# A minibinder against the aromatic surface of Immunity protein 8

A histidine on a loop of Immunity protein 8, from Cytophagales, was the landmark of this site, since the starting minibinder met it through both packing and a backbone hydrogen bond. Around it lay a surface rich in tyrosine and phenylalanine. None of these binders was made or assayed; their structures and binding effects are all predictions.

Target sequence: MLFSFTSPDIKVTIEAYFNDAGGLVVDGYDIGKSVEDYFGDSDYEYVLTVPQPEVAKLYTLFSLPLNERSALLRHLQSQFNTHHCYSDIKSFLEKNQVHYESFSWN

Starting binder, 71 residues: QSYRRIPLKLPGPVPDTPEEALAALKESLEMVALARFLDNTPGADYRLEPVVEDGRKVWVMNIAESSLPRR

The two are predicted to dock like this:
């Protein structure tokens, strides 16, 4: 869990995990009345994936032991834990020339 | 082209310019889903405009319906 927020109008959940292909996934959901008010649907999902070959760059960039998945996830939790964390991660990846694929519902 | 008007609930003093209004929107936890959508959708057709409602200056977003996620 990178960020979690709950109010009467919205629930925000942003998580980081590894997929079956070894890619790093940052997966977010905005759910609630405010999402429905803006978009006409109660859910808004946004996902980025760092492919497995690119994940190796992150261990170096964060000065972590190579392929220590738990260490990488804990580092992300410590550095990227605000409501901006999805955007901050995208900006970090782009600044450091780490390839990622992204999808958002629109 | 249909446009949707979304009233903005912005933190801090009432902005003077659309650029200040956008910056305040990006910092708003109350409107975080809208701010996130704009960040994720750089080609969205929208404008931030000041209007007077009930004698008060407020900011609104006018956004093309075709730019919004699923309807």
């Amino acid at each position: 869990m990178l960020f979690s927020f709950t109010s009467p109008d919205i629930k925000v959940t942003i998580e980081a995990y590894f997929n079956d292909a070894g890619g790093l996934v940052v997966d977010g959901y905005d759910i609630g009345k405010s999402v429905e008010d803006y978009f006409g649907d109660s859910d808004y999902e946004y996902v980025l994936t760092v492919p497995q070959p690119e994940v190796a760059k992150l261990y170096t960039l964060f000065s972590l032991p190579l392929n220590e998945r738990s260490a990488l996830l804990r580092h992300l939790q410590s550095q990227f834990n605000t409501h901006h964390c999805y955007s901050d991660i995208k900006s970090f990846l782009e600044k450091n020339q780490v390839h990622y694929e992204s999808f958002s519902w629109n | 082209q249909s446009y949707r008007r979304i009233p903005l609930k912005l933190p801090g003093p009432v902005p003077d310019t659309p650029e200040e209004a956008l910056a305040a929107l990006k910092e708003s936890l109350e409107m975080v889903a809208l701010a996130r959508f704009l960040d994720n959708t750089p080609g969205a057709d929208y404008r931030l405009e000041p209007v007077v409602e009930d004698g008060r200056k407020v900011w609104v977003m006018n956004i093309a319906e075709s730019s919004l996620p699923r309807r």

That histidine, target His83, lay against binder Leu29 and Val32. The binder's second helix supplied much of the interface: its Arg36 formed a salt bridge with target Asp30, its Phe37 rested against target Phe39 and Tyr44, and its Asp39 and Asn40 both engaged target Lys90. In the binder's tail, Leu68 and Pro69 also leaned on target Phe39. Each trial mutated the best design so far, called here the parent sequence.

## The second helix and its surroundings

The first trial put p.Val32Thr and p.Arg36Gln on the binder, and predicted affinity increased relative to the starting design. Thr32 kept the contact with target His83 and added target Val12. Gln36 gave up the arginine's salt bridge, its hydrogen bonds to target Tyr46 and the His83 backbone, and its contact with target Tyr44. Instead it lay against target Tyr46 and Tyr86 and hydrogen-bonded to target Ser87. A neutral amide may suit that tyrosine-lined spot, but the two mutations could not be separated. Both were carried forward.

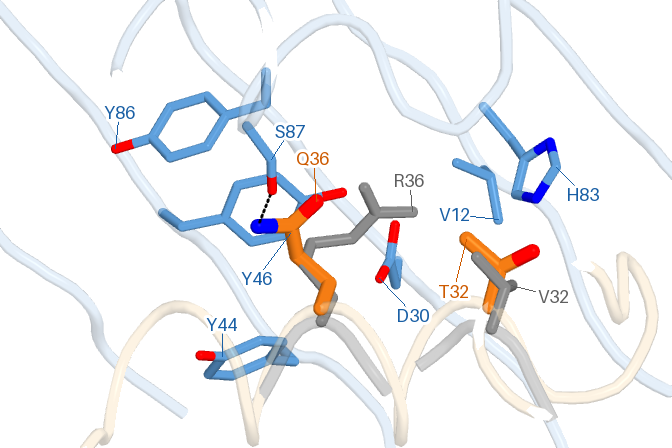
Binder p.Arg36Gln and p.Val32Thr near target Val12, Asp30, Tyr46, His83, Tyr86 and Ser87, with old side chains gray, new ones orange and target residues blue. In every panel, a dashed line is a polar contact in that particular model; the discussion ignores those that don't recur across predictions.

With p.Glu27His, p.Gln36His, p.Asp39Glu and p.Pro69His, predicted binding deteriorated sharply versus the parent sequence. The variant could not be placed reliably, so its contacts were unknown. At stake were the hydrogen bond from binder Glu27 to target His84, the helix's polar links to target Ser87 and Lys90, and the tail proline's aromatic packing.

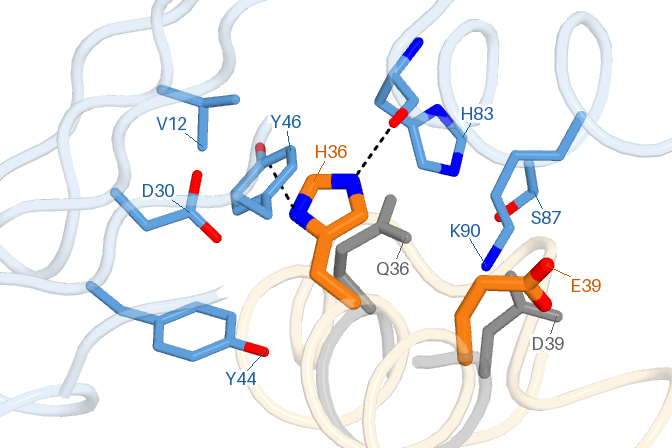
Binder p.Gln36His and p.Asp39Glu with target Tyr46, His83, Ser87 and Lys90.

The pair p.Val52Ile and p.Val58Ile came out as probably neutral for predicted affinity. These binder strand positions made no lasting contact with the target with either side chain, and the parent sequence was kept.

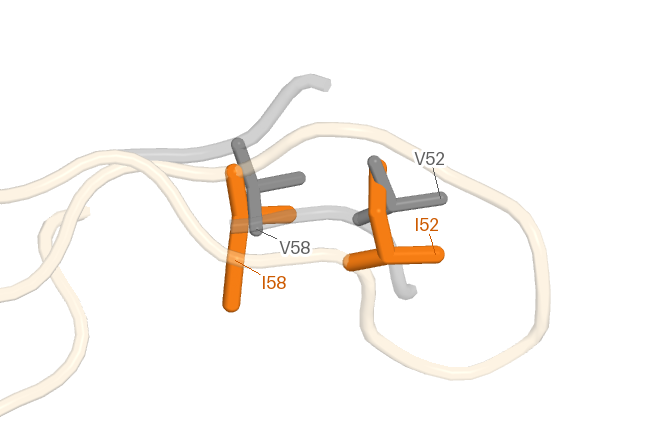
Binder p.Val52Ile and p.Val58Ile, with no target residue near enough to draw.

## The loop before the helix, and the tail

For the variant carrying p.Leu29Pro, p.Ile63Val and p.Arg70Lys, computed affinity roughly matched the parent sequence. Proline covered target Phe5 and His83 as leucine had, suggesting that a compact nonpolar ring sufficed in this loop. Binder position 63 stayed off the interface, and Lys70 grazed target Trp105 as well as Asn106. Elsewhere, a little added packing accompanied the loss of binder Glu27's hydrogen bond. Nothing was adopted.

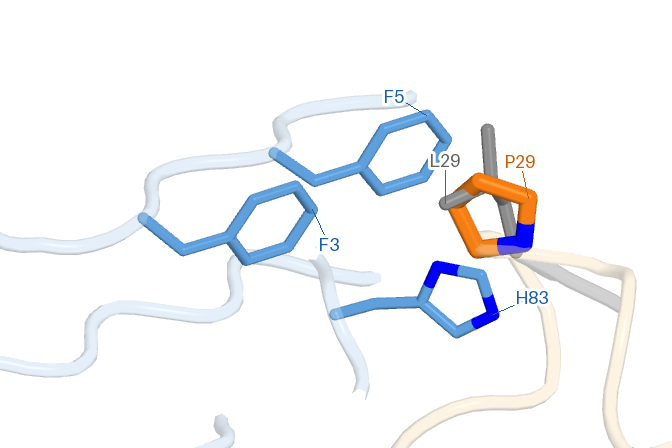
Binder p.Leu29Pro beside target Phe3, Phe5 and His83.

Next came p.Leu34Pro, p.Pro69Leu and p.Arg70Lys: modelled binding fell far below that of the parent sequence, and no dependable complex emerged. Binder Leu34 had lain against target Tyr38 and Phe39. Proline there would remove both that bulk and a backbone NH within the helix, a plausible cause, although the tail lost its own proline at the same time.

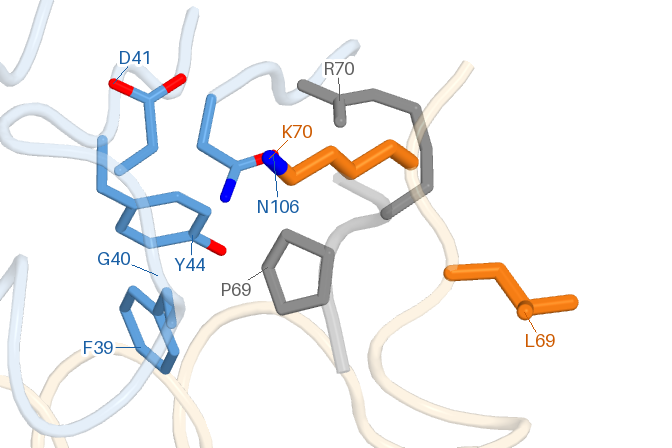
Binder p.Pro69Leu and p.Arg70Lys, laid onto the earlier design's pose, near target Phe39, Asp41, Tyr44 and Asn106.

For p.Leu29Glu, p.Gln36Arg, p.Ser66Glu and p.Pro69Arg, the prediction flagged a loss of affinity. Arg36 recovered its salt bridge with target Asp30, but Glu29 lost target Phe5, and Arg69 left target Phe39 and Tyr44, merely brushing Asn106. Binder position 66 had no stable contact either way. Placing charges where nonpolar residues had covered aromatic rings may have been the cost.

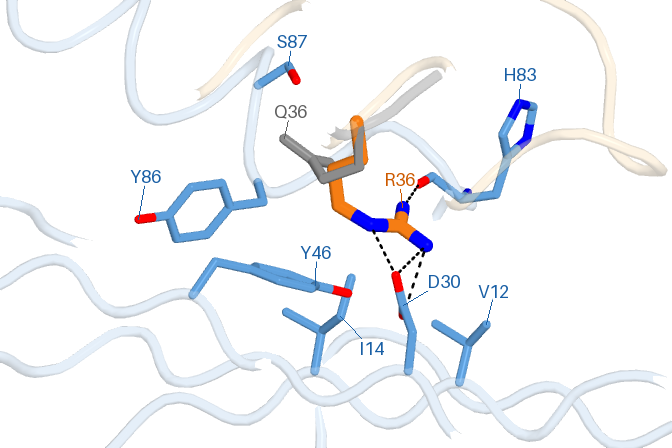
Binder p.Gln36Arg among target Asp30, Tyr46, His83, Tyr86 and Ser87.

## The helix face over target Tyr44, Tyr46 and Lys90

With p.Phe37Leu, p.Asn40Ser and p.Arg70Met on the binder, predicted affinity decreased greatly relative to the parent sequence. There was no trustworthy arrangement to inspect. Binder Phe37 and Asn40 had converged on target Tyr44, one by packing and the other by a hydrogen bond, and smaller replacements might have fallen short of it. Binder Arg70 had only skimmed target Asn106.

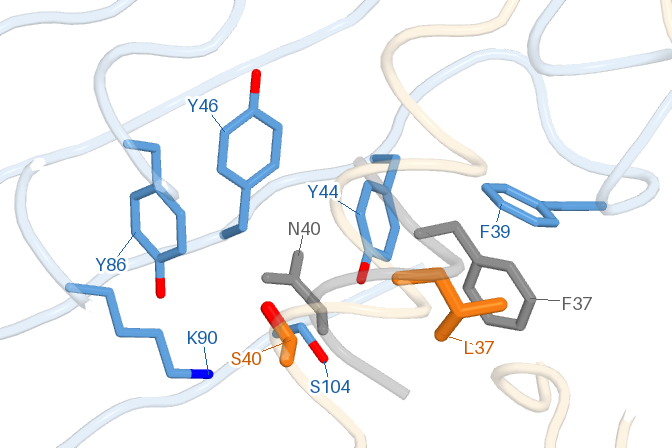
Binder p.Asn40Ser and p.Phe37Leu with target Phe39, Tyr44, Lys90 and Ser104.

The next trial combined p.Ala33Met, p.Asn40Trp and p.Pro69Tyr: expected binding deteriorated severely, leaving the binder's position uncertain. Each mutation put a much larger side chain at an existing contact, including binder Ala33 against target Asp30. Crowding was a reasonable guess, though it could not be pinned on any one site.

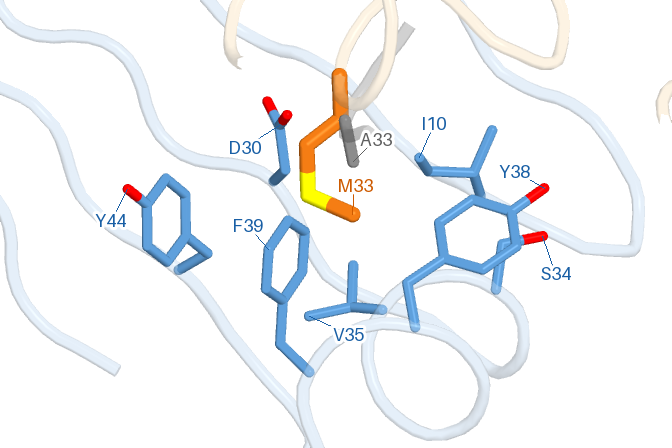
Binder p.Ala33Met near target Asp30, Val35, Tyr38 and Phe39.

The combination of p.Gln36Asn, p.Asn62Tyr and p.Arg70Lys registered as a large predicted loss, again without a reliable complex. Binder position 62 had been off the interface, and Lys70 had already been tolerated. Suspicion therefore fell on Asn36, whose amide, one methylene closer to the backbone, might not reach target Ser87.

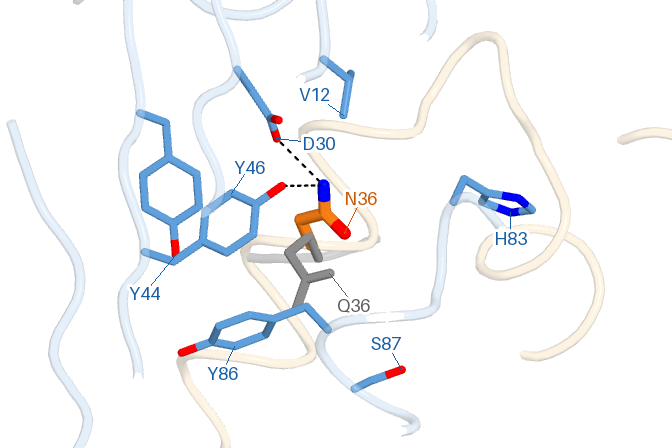
Binder p.Gln36Asn beside target Tyr46, Tyr86 and Ser87.

In the variant with p.Asp39Ser and p.Leu68Phe, computed affinity decreased relative to the parent sequence. Ser39 preserved the hydrogen bond to target Ser87 but lost the salt bridge with target Lys90. Phe68 still met target Phe39, while the neighbouring binder Pro69 lost contact with target Phe39 and Asn106. Either the missing charge or a disturbed tail could have been responsible.

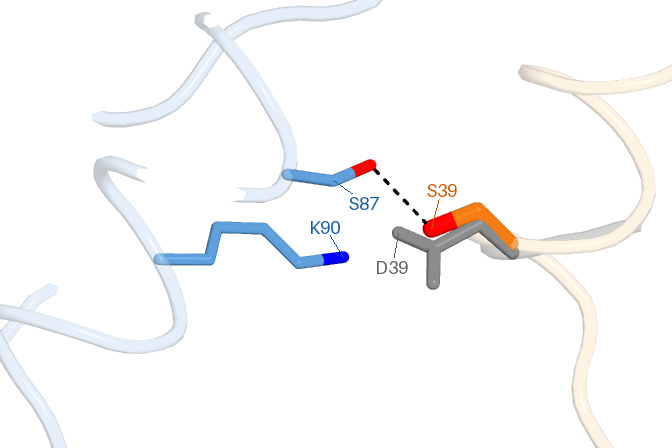
Binder p.Asp39Ser with target Ser87 and Lys90.

Under p.Thr32His, p.Gln36Arg, p.Ala64Pro and p.Pro69Arg, predicted binding held about steady, and the parent sequence stayed. His32 retained the threonine's packing and added hydrogen bonds to target Asp30 and the His83 backbone. Arg36 this time behaved rather like the glutamine, lying against target Tyr46 and bonding to Ser87. Binder position 64 remained off the target, and Arg69 again made only glancing contact. Gains around binder position 32 may have offset a looser tail.

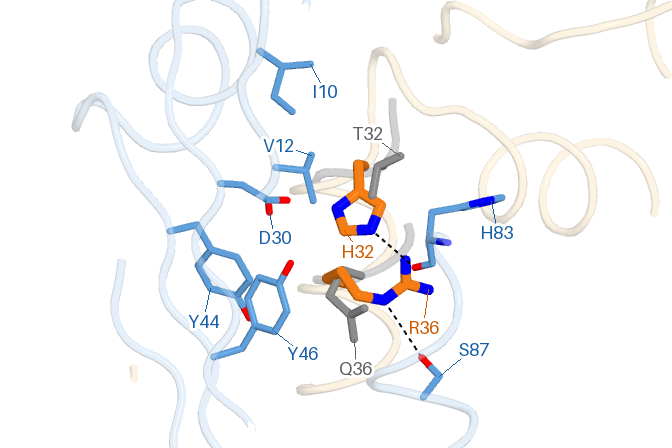
Binder p.Thr32His and p.Gln36Arg among target Val12, Asp30, Tyr46, His83 and Ser87.

## The first strand and the aromatic contacts

For p.Arg4Phe, p.Phe37Leu, p.Asp39Glu and p.Pro69Phe, the prediction pointed to a steep loss of affinity and gave no credible placement. Binder Arg4 had hydrogen-bonded to the backbone of target Tyr38, which a phenylalanine side chain cannot do. Leu37 and Glu39 had each appeared in an earlier large loss, but always alongside other mutations.

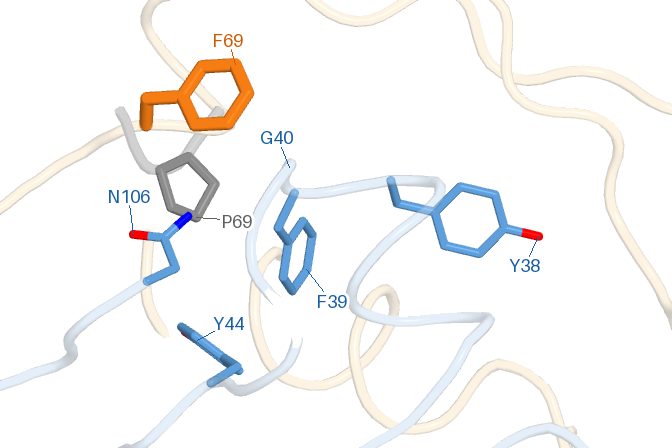
Binder p.Pro69Phe near target Tyr38, Phe39, Tyr44 and Asn106.

The binder next carried p.Arg4Lys, p.Leu29Tyr and p.Asn40Gln, and modelled affinity decreased relative to the parent sequence. Its contacts could not be read with confidence. A longer amide at position 40 might have spoiled the hydrogen bonds to target Tyr44 and Lys90, although the mutations facing target Tyr38 and Phe5 were also candidates.

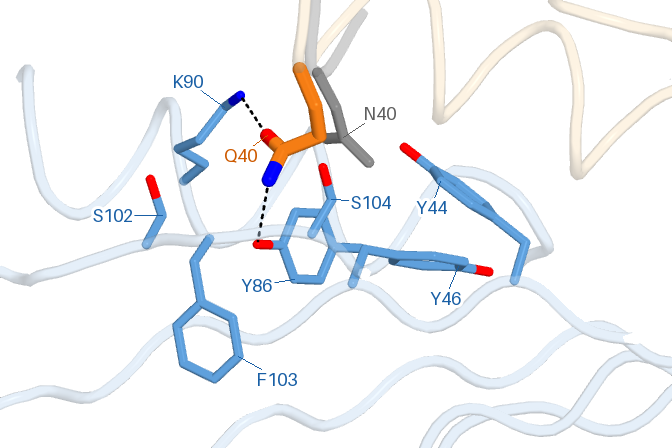
Binder p.Asn40Gln with target Tyr44, Lys90 and Ser104.

## The interface rim and the supporting scaffold

Then came p.Thr17Ser, p.Ala35Ser and p.Arg70Lys: predicted binding improved over the parent sequence. Binder positions 17 and 35 had no persistent target contact before or after, and Lys70 brushed target Asn106 as arginine had. Binder Glu30 gained packing against target Phe5, but the contacts at the mutated sites did not explain the result. All three mutations were carried forward.

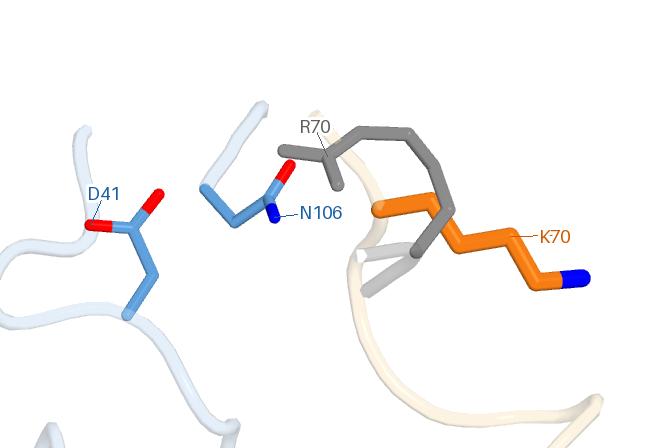
Binder p.Arg70Lys near target Asp41 and Asn106.

The set p.Leu29Ile, p.Met31Trp and p.Phe37Ile was flagged for lower predicted affinity than this new parent sequence. Ile29 spread across target Phe3, Phe5, Ile10 and Val12 but left His83. Trp31 abandoned the methionine's contact with target Tyr38 and scarcely reached target His84, while Ile37 kept the phenylalanine's partners. Binder Arg4 and Glu30 lost their hydrogen bonds to target Tyr38 and Ser7, with Glu30 turning to target Ser34. The loop appeared to have shifted, and its broader hydrophobic contact did not rescue the variant.

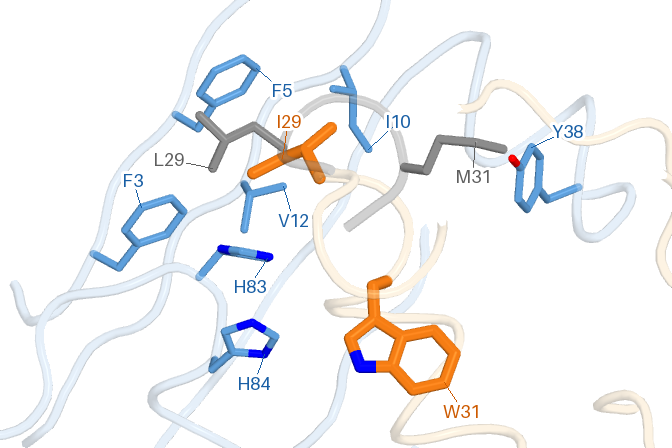
Binder p.Leu29Ile and p.Met31Trp with target Phe3, Phe5, Ile10, Val12, Tyr38, His83 and His84.

With p.Val52Ile, p.Asn62Tyr, p.Ile63Val and p.Lys70Thr on the binder, computed affinity increased, and all four entered the parent sequence. The strand positions stayed off the target, and Thr70 lightly touched target Trp105 in addition to Asn106. Binder Ala33 gained target Tyr38 as binder Leu34 lost target Phe39, an exchange that offered no clear explanation. Tolerance of Tyr62 did strengthen the earlier case against Asn36.

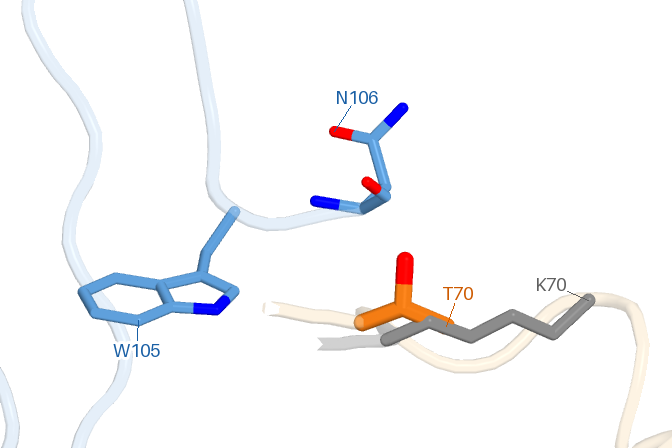
Binder p.Lys70Thr beside target Trp105 and Asn106.

After p.Leu29Pro, p.Val58Ile and p.Thr70Lys, expected binding held roughly level with the parent sequence. Pro29 again kept target Phe5 and His83, position 58 remained off the interface, and Lys70 made the same faint contacts as threonine. The variant was set aside.

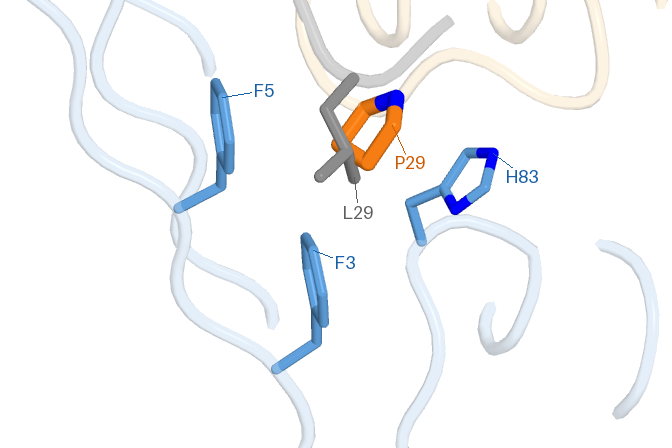
Binder p.Leu29Pro with target Phe3, Phe5 and His83.

For p.Leu29Pro, p.Thr41Ala and p.Thr70Lys, the prediction signalled an affinity gain, and all three were kept. Pro29 and Lys70 preserved their predecessors' contacts, while Ala41, just past the helix, came within grazing distance of target Asn106. Binder Arg71 gained a salt bridge with target Asp43, whereas binder Asp39 lost its bridge to target Lys90 and binder Met31 left target Tyr38. Comparison with the preceding trial suggested Ala41 as the useful difference, perhaps by letting the tail settle differently.

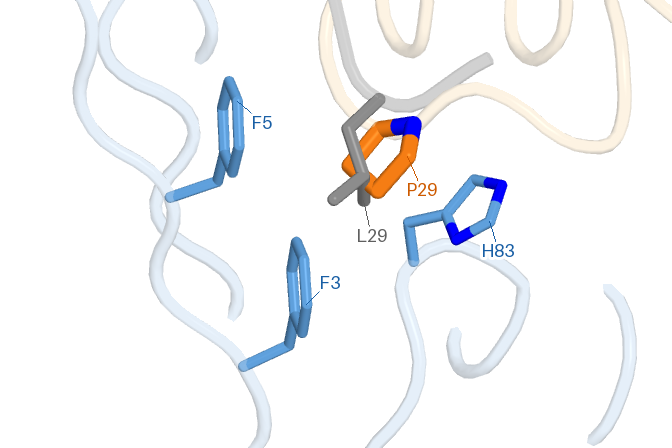
Binder p.Leu29Pro near target Phe3, Phe5 and His83.

## The whole interface

That last variant was the best overall, with predicted binding far better than at the start. It carried p.Thr17Ser, p.Leu29Pro, p.Val32Thr, p.Ala35Ser, p.Arg36Gln, p.Thr41Ala, p.Val52Ile, p.Asn62Tyr, p.Ile63Val and p.Arg70Lys.

Final binder: QSYRRIPLKLPGPVPDSPEEALAALKESPEMTALSQFLDNAPGADYRLEPVIEDGRKVWVMYVAESSLPKR

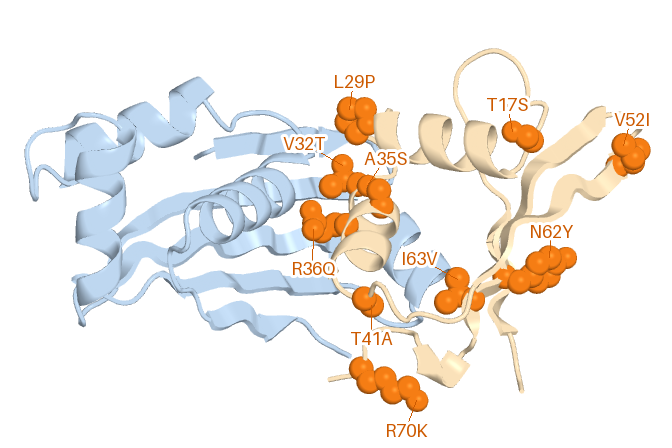
The final complex, with the target pale blue, the binder pale orange and side chains that differ from the start as orange spheres.

Because mutations always came in groups, preferences at single positions remained inferences. The predictions favored a binder helix with small Ala33 against target Asp30 and Tyr38, nonpolar Leu34 against target Tyr38, and aromatic Phe37 against target Phe39 and Tyr44. Alongside these they favored polar groups of suitable reach: binder Gln36 and Asp39 to target Ser87, and binder Asn40 to target Tyr44 and Lys90. Arginine at position 36 was workable in some settings, but its salt bridge was dispensable.

On the flanks, the predictions favored binder Thr32 against target Val12 and His83, leucine or proline at position 29 spanning target Phe5 and His83, and a tail with Leu68 and Pro69 on target Phe39 and Arg71 beside target Asp41 and Asp43. They disfavored variants with proline at binder position 34, histidine or asparagine at 36, bulk at 33, an aliphatic residue at 37, or any tested replacement of Asn40, and no variant that gave up Pro69 improved predicted binding.